# Varying a minibinder against an ASCH domain

The starting design was a 79-residue minibinder modelled against an ASCH domain-containing protein from the Terrabacteria group. Its third strand lay along a target loop, while its second helix covered a neighbouring, largely nonpolar surface. All structures and binding effects described here were computed, and none was measured.

Target sequence: MSVRQPWAYAILRLGKDVENRANRKGQDAARKQFAHTGPLLIHASTRTAGPEAWREIERLAPGHPLPALGGSDPATQLGAVIGIVTVHTVHTADACSNSRDDYGYCSRWAQPDAAHLMLTQPRVLAHPIYLPGRLGLWSITDALTLAAISRELA

Starting binder: GEDDSVDDLENIPSVTVEIVRDGDYVMVRVVVRDRDGDSAEVEMWVSTKSLTSPEDLAEVVLAAFRAALALLRRARRRR

Structure prediction before any mutation:
């Protein structure tokens, strides 16, 4: 799944345990589009998010110095598979049942009007695997790319 | 790495860098092209507040260029 930096870094290094996905047809359409549980590769997009993303990360994870994108940390790269997570559940913001905590949703990272992909077990690849991204939930089918990922995950 | 060979130097990429300021933001786009018509593009948005020196902007351009070049090298290997 392609994620724009710095959100991919936040997933892998800052404990961002929810990925928010919207659809023009509503939250239930987003939930159906991103219906997946189990292992999920995090691909960093070739395009970054806007500056509002940096402000929001500073607000949600204060006191963490944010590294320069594309620097020495593999989790800061672009245009590459940079990590893996486990998705353990997917629900809509309207169906979110954990609103009794300080967050109002299942996580401080959760947003309204979205599907919430609940993430665990973030792992950074030591060596990024460069490939073009795609919209939505997509599969890697290239045998050389799959072999490179398998070596990184072993 | 493995792809800094003499062959890569002989196929010197064409590089286009576009830098656009839009209010509090700067967009940096790098496009790398080879002689065979393959290309790769990376686009980074950064806050002007994080660009306190020319070196900060140079690091952004370099990051985009490195990613674009890695994608172009991948495309060439798949030929």
């Amino acid at each position: 799944m392609s994620v724009r930096q710095p959100w991919a870094y936040a997933i892998l290094r800052l404990g961002k345990d929810v990925e928010n996905r919207a659809n023009r047809k509503g939250q239930d359409a987003a939930r159906k589009q991103f219906a997946h549980t189990g292992p999920l590769l995090i691909h960093a997009s070739t395009r970054t998010a806007g500056p509002e993303a940096w402000r929001e990360i500073e607000r949600l994870a204060p006191g963490h110095p944010l590294p320069a994108l594309g620097g020495s940390d593999p989790a800061t790269q672009l245009g590459a598979v940079i990590g893996i997570v486990t998705v353990h559940t997917v629900h809509t913001a309207d169906a979110c049942s954990n609103s009794r905590d300080d967050y109002g949703y299942c996580s401080r990272w959760a947003q309204p009007d979205a599907a919430h992909l609940m993430l665990t077990q973030p792992r950074v690849l030591a060596h990024p695997i460069y490939l073009p991204g795609r919209l939505g939930l997509w599969s890697i089918t290239d045998a050389l790319t799959l072999a490179a990922i398998s070596r990184e995950l072993a | 790495g493995e792809d800094d060979s003499v062959d890569d130097l002989e196929n010197i990429p064409s590089v286009t860098v576009e830098i656009v300021r839009d209010g509090d933001y700067v967009m940096v786009r790098v496009v790398v092209r080879d002689r065979d018509g393959d290309s790769a593009e990376v686009e980074m948005w950064v806050s002007t507040k994080s660009l306190t020196s020319p070196e900060d902007l140079a690091e952004v351009v370099l990051a985009a260029f490195r990613a674009a070049l890695a994608l172009l090298r991948r495309a060439r290997r798949r030929r």

On the strand, binder E43 and W45 made backbone hydrogen bonds to the target's T46–T48 segment, and binder M44 rested against target T48, L69 and L78. The helix ran from target G70 past L78 and Y130–P132, ending in salt bridges to target D142. Each variant was made from the baseline, the best design up to that point, and compared with it.

## 1. Y25L and V42Y

Binder Y25, on the second strand, touched target P51, and V42, on the third, touched target T46 and L78. Mutating both was predicted to weaken binding. The variant could not be placed reliably on the target, so the cause remained unclear.

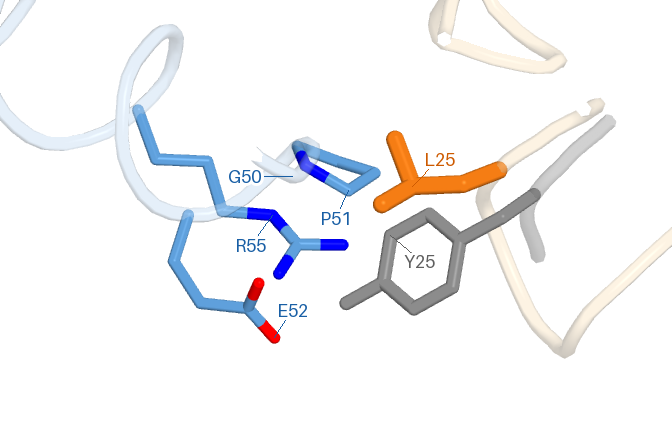
Y25L laid onto the earlier pose near target P51 and R55, with the old side chain gray, the new one orange and target residues blue. Dashes in these pictures mark polar contacts in a single prediction; only those that persist from model to model count as bonds in the text.

## 2. E41I and A63F

Binder E41 grazed target T46 from the third strand, while helical A63 sat against target G70. Predicted binding was weaker with these mutations. No dependable pose emerged, and neither change could be blamed individually.

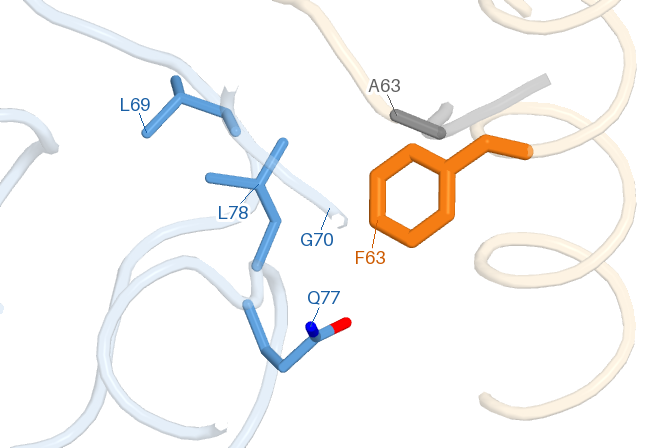
A63F beside target L69, G70, Q77 and L78.

## 3. Y25F and S50H

Binder Y25 touched only target P51, and the loop residue S50 had no lasting contact. This pair was predicted to strengthen binding and became the baseline.

F25 reached target W54 and R55 as well as P51. H50 hydrogen-bonded to the backbone of target L66 and lay against P67, while binder K49 gained a salt bridge to target E58. The two rings probably widened the interface, though their contributions could not be separated.

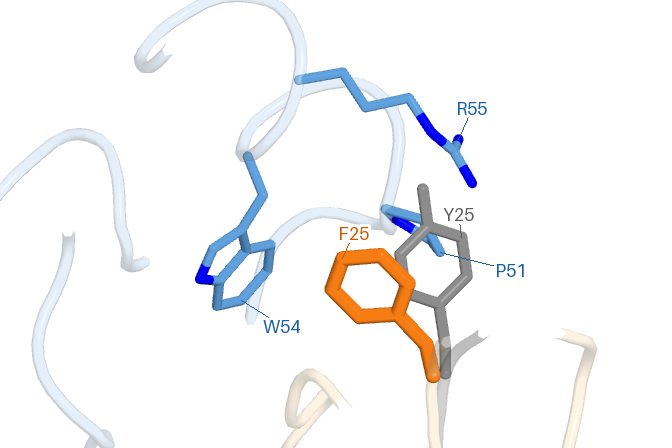
Y25F with target P51, W54 and R55, the old binder laid onto the new pose.

## 4. L71M and R78F

On the helix, binder L71 nestled among target G79, Y130, L131 and P132, and R78 paired with target D142. The double mutation was predicted to be damaging. Its pose was too uncertain to show whether altered packing or the missing positive charge mattered more.

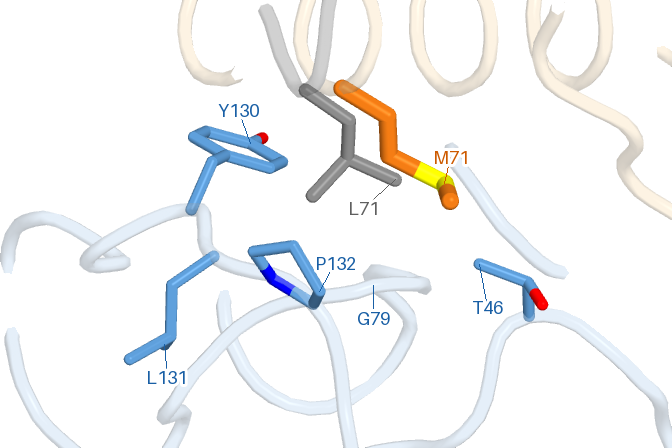
L71M among target T46, G79 and Y130–P132.

## 5. A63F and R74F

Binder A63 touched target G70. Further along the helix, R74 contacted target L131, formed a salt bridge with D142 and hydrogen-bonded to T145. Introducing both phenylalanines was predicted to strengthen binding greatly, and both were carried forward.

F63 extended from target G70 to Q77 and L78, while F74 covered target L131, P132 and D142. Binder E41 also gained a backbone hydrogen bond to target T46. Burying more nonpolar surface apparently outweighed the loss of R74's polar bonds and of some packing by binder V42 and L71. A63F had also been in variant 2, showing that a mutation need not share the fate of one combination.

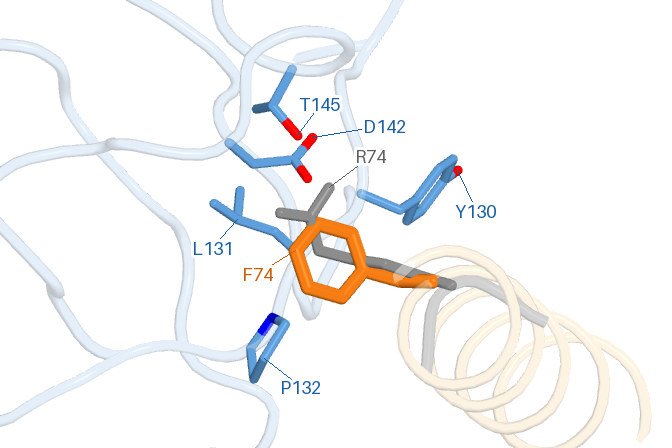
R74F beside target L131, P132, D142 and T145.

## 6. E43Y

Binder E43 paired its backbone with target T46 and T48, and its side chain formed a salt bridge with target R47. Tyrosine here was predicted to be advantageous and entered the baseline.

The backbone bonds and packing against R47 survived without the salt bridge, and binder M44 regained contact with target T48. Tyrosine suits strands and can lie against arginine, which may have helped in this setting.

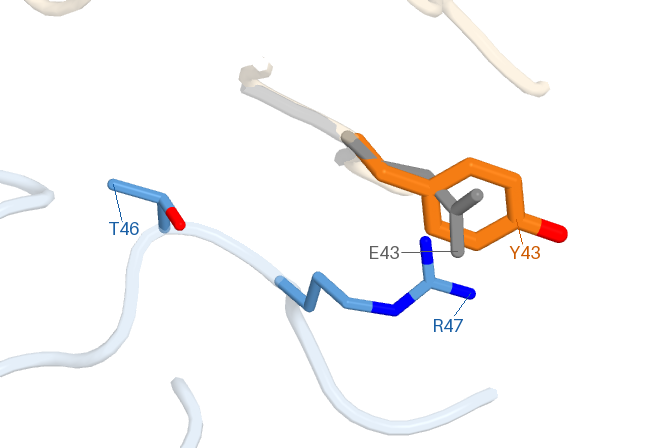
E43Y next to target T46 and R47.

## 7. F25V and L71S

Binder F25 spanned target P51, W54 and R55, while L71 contacted target T46, L131 and P132. With both shortened, predicted binding was much weaker.

V25 reached only P51, and S71 scarcely met P132. A new salt bridge from binder D24 to target R55 apparently could not replace the packing lost at both sites.

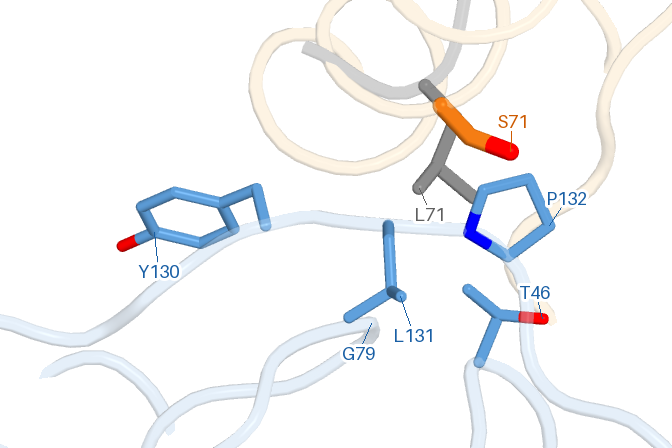
L71S near target T46, L131 and P132.

## 8. F25A and H50Y

Binder F25 covered target P51, W54 and R55; H50 bonded to the backbone of target L66 and touched P67 and A68. These substitutions were predicted to weaken binding sharply.

Y50 preserved the histidine's contacts, but A25 retained only P51, although binder D24 again paired with target R55. The missing ring at position 25 was the likelier cause.

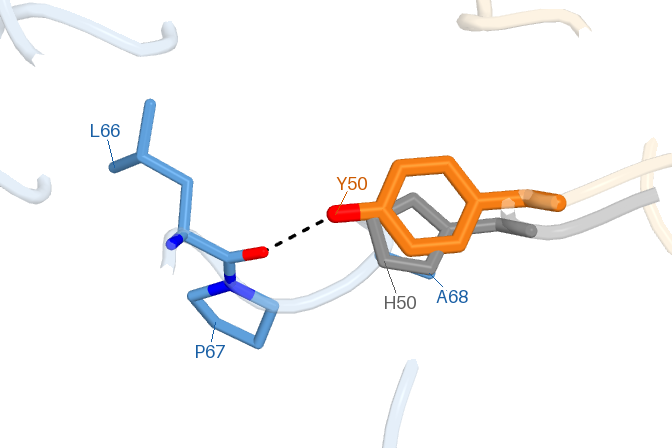
H50Y alongside target L66, P67 and A68.

## 9. A40Q

Binder A40, on the third strand, made no persistent target contact. Glutamine was predicted to be tolerated, with little change in binding, and the baseline stayed. Q40 likewise found no partner, while binder L71 exchanged target T46 for G79 and Y130. Position 40 appeared to lie outside the interface.

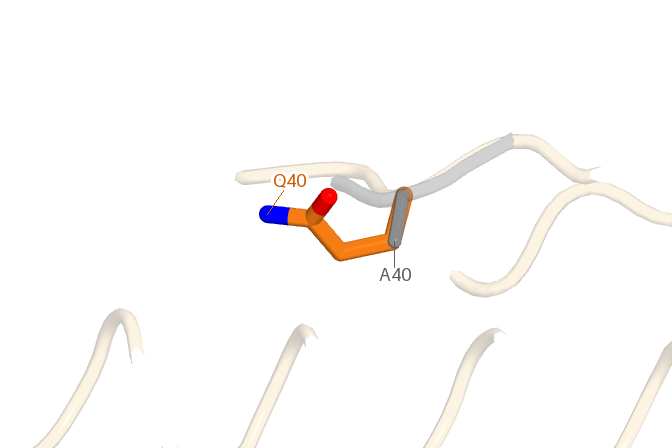
A40Q, with no target residue close enough to draw.

## 10. M44E and H50Y

Binder M44 lay against target T48, L69 and L78, and H50 engaged target L66–A68. The combination was predicted to be severely damaging.

E44 lost L69, and Y50 lost P67 while keeping its hydrogen bond. Placing a carboxylate beside leucines probably cost hydration without supplying a charge partner, although the tyrosine may also have contributed.

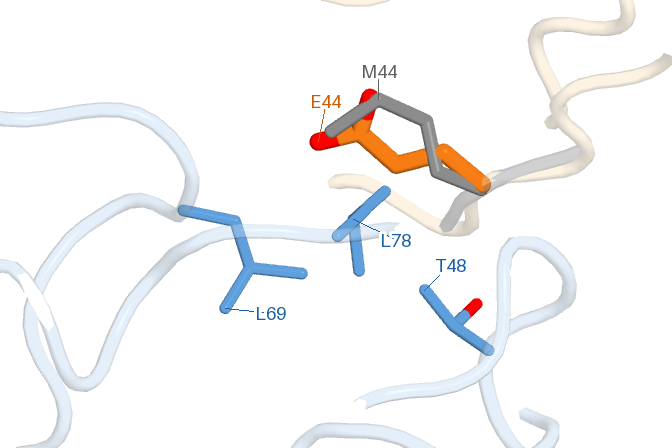
M44E beside target T48, L69 and L78.

## 11. M44E and A70L

Here the mutation of binder M44, which touched target T48, L69 and L78, accompanied one at helical A70, which touched target Y130. Predicted binding was far weaker.

L70 still met Y130, whereas E44 again lost L69. Similar results with different partners pointed toward the glutamate as the main liability.

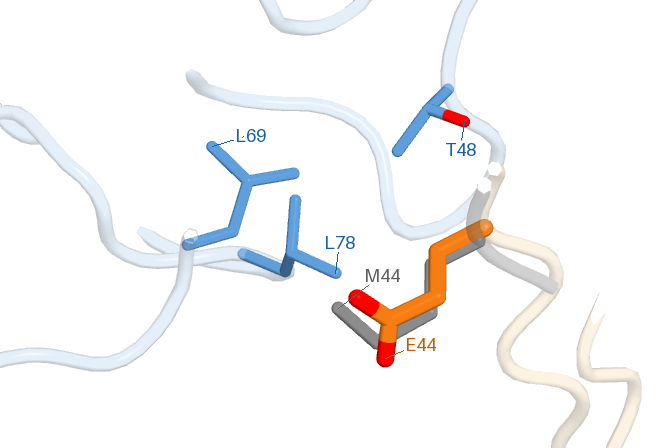
M44E with target T48, L69 and L78.

## 12. F25I and F63Y

Binder F25 contacted target P51, W54 and R55, and F63 contacted target L69, G70, Q77 and L78. Replacing them was predicted to weaken binding substantially.

I25 kept only P51, as valine and alanine had, suggesting that nonpolar character without a broad ring was insufficient. Y63 hydrogen-bonded to target Q77 and the L78 backbone but lost L69, and binder A70 parted from target Y130. The added hydrogen bonds did not rescue the pair.

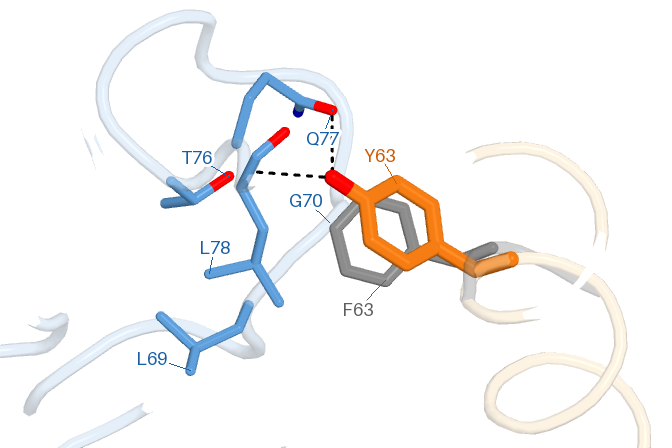
F63Y among target L69, G70, Q77 and L78.

## 13. S47P and A67V

Binder S47, on the third strand, had no stable contact, and helical A67 only brushed target L78. Predicted binding was stronger with these mutations, which joined the baseline.

P47 rested on target W54 and V67 on target L78. Binder H50 also reached W54 and L71 met target Y130, while binder W45 left W54, and V42 and L71 left target T46. Proline packs well against aromatic rings, and valine may have filled a small gap; either could have supplied the gain.

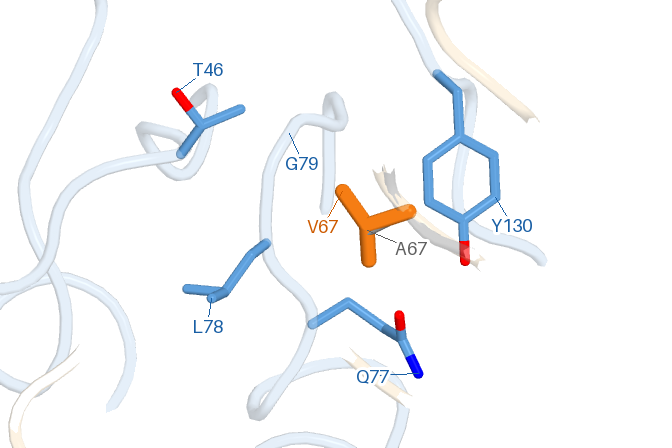
A67V near target T46, Q77, L78, G79 and Y130.

## 14. R77L

Helical binder R77 formed a salt bridge with target D142, touched L144 and hydrogen-bonded to T145. Leucine left predicted binding essentially unchanged and was not kept. L77 made no lasting contact, but binder R78 took over the bond to T145, possibly compensating.

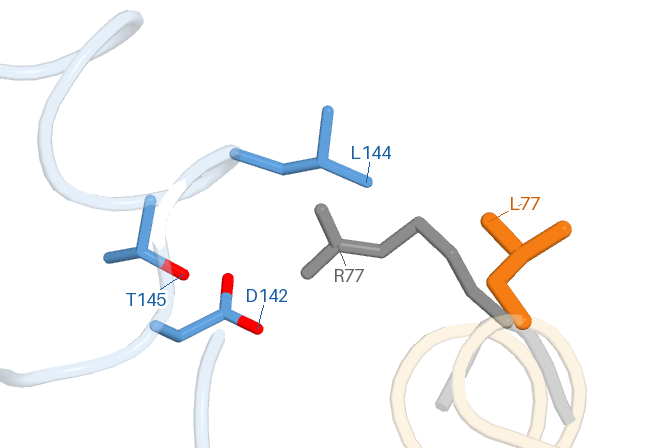
R77L near target D142, L144 and T145.

## 15. Y43E and R78Q

Binder Y43 paired with the backbone of target T46 and T48 and lay against R47, while R78 formed a salt bridge with target D142. The mutations were predicted to be tolerated without benefit, leaving the baseline in place.

E43 kept the backbone bonds and restored the R47 salt bridge. Q78 hydrogen-bonded to D142, and binder R77 lost target L144 and T145. Tyrosine's earlier advantage thus seemed to depend on context.

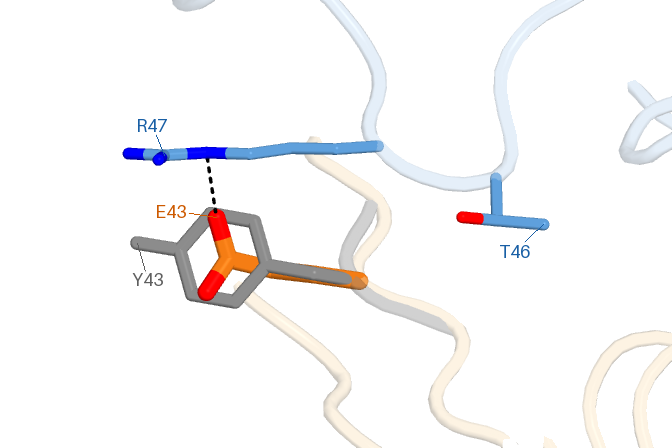
Y43E beside target T46 and R47.

## 16. Y43T and W45L

Binder Y43 and W45 made backbone bonds to target T46 and T48, with their rings against target R47 and G50–P51, respectively. This variant was predicted to be strongly damaging.

The binder adopted a different pose, with T43 skimming target S139–T141 and L146, and L45 touching T141. Since position 43 had accepted glutamate, losing the tryptophan was a plausible cause, but threonine's role was not isolated.

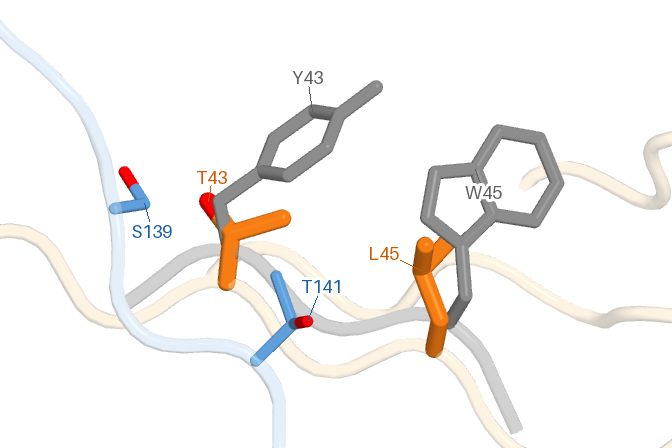
W45L and Y43T near target S139 and T141, the old binder laid onto the new pose.

## 17. Y43E and A70L

Binder Y43 lay along target T46–T48, and A70 touched target Y130. Predicted binding was about the same after mutation, so the baseline stood.

E43 again paired with target R47, and L70 retained Y130. Binder V42 gained target T46 and W45 a backbone hydrogen bond to target W54, while F63 lost target L69. The acceptance of leucine here further implicated M44E in variant 11.

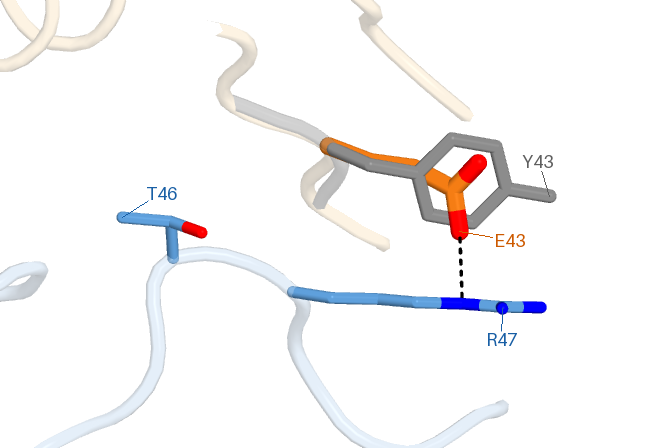
Y43E with target T46 and R47.

## 18. R66K

Binder R66, on the helix, had no regular partner on the target. Lysine was predicted to be neutral and was not adopted. It preserved the charge and also stayed clear of the target.

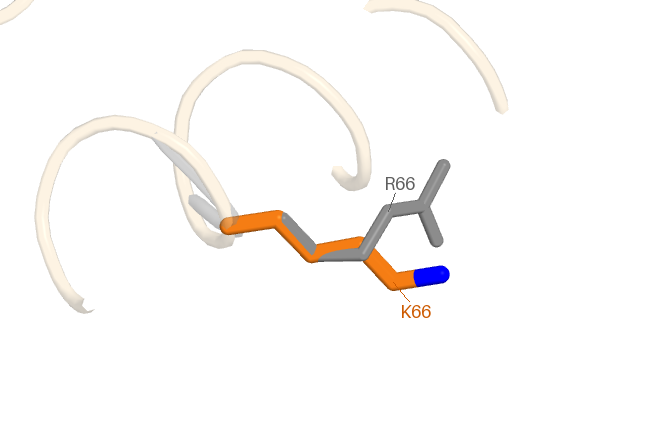
R66K, with no target residue near enough to show.

## 19. E41Q and R78Y

Binder E41 made a backbone hydrogen bond to target T46 and a salt bridge to R47; binder R78 paired with target D142. The mutations were predicted to make little difference and were not retained.

Q41 kept the backbone bond, and Y78 packed against and hydrogen-bonded to D142. Both salt bridges appeared dispensable, perhaps because water competes well for exposed charges.

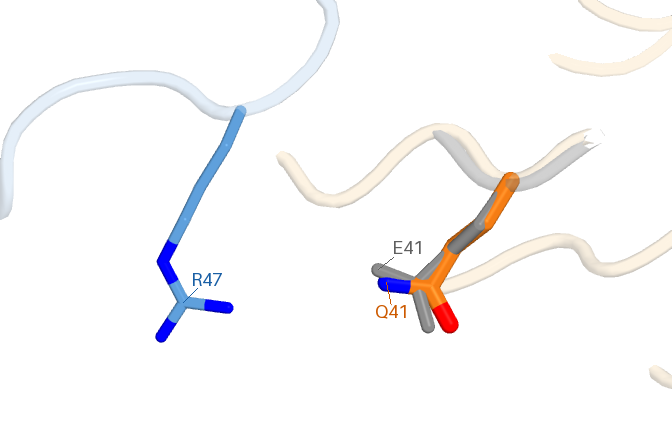
E41Q beside target R47.

## What the target favored

The best design was variant 13, carrying Y25F, E43Y, S47P, S50H, A63F, A67V and R74F. Its interface was confidently modelled, and its predicted binding was far stronger than the starting design's.

Final binder: GEDDSVDDLENIPSVTVEIVRDGDFVMVRVVVRDRDGDSAEVYMWVPTKHLTSPEDLAEVVLFAFRVALALLRFARRRR

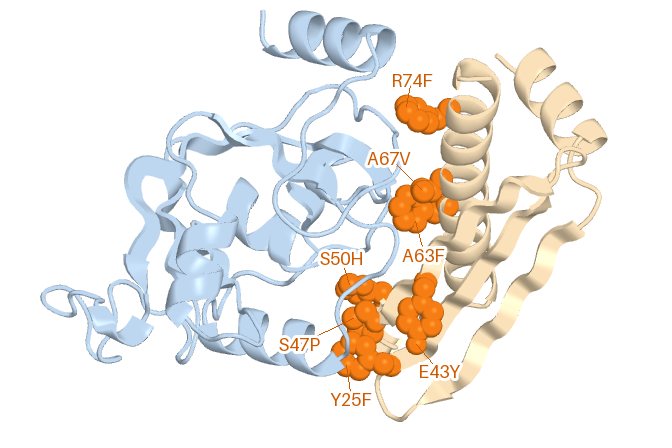
The final complex, with the target pale blue, the binder pale orange and side chains differing from the start as orange spheres.

The predictions favored a binder strand hydrogen-bonded to target T46 and T48, with tyrosine or glutamate at position 43, nonpolar M44 against target L69 and L78, and W45 over target G50 and P51. Around target W54 and P67, they favored rings: binder F25, P47 and H50. On the helix, they favored F63 and V67 against target L78, and L71 and F74 against target L131 and P132. Most of this evidence came from paired mutations.

Binder positions 40 and 66 accepted the substitutions tried, and individual salt bridges to target R47 and D142 appeared negotiable. The predictions argued against combinations that put an aliphatic residue at binder position 25, placed a negative charge at 44, shrank L71 to serine, or removed the rings at 43 and 45 together.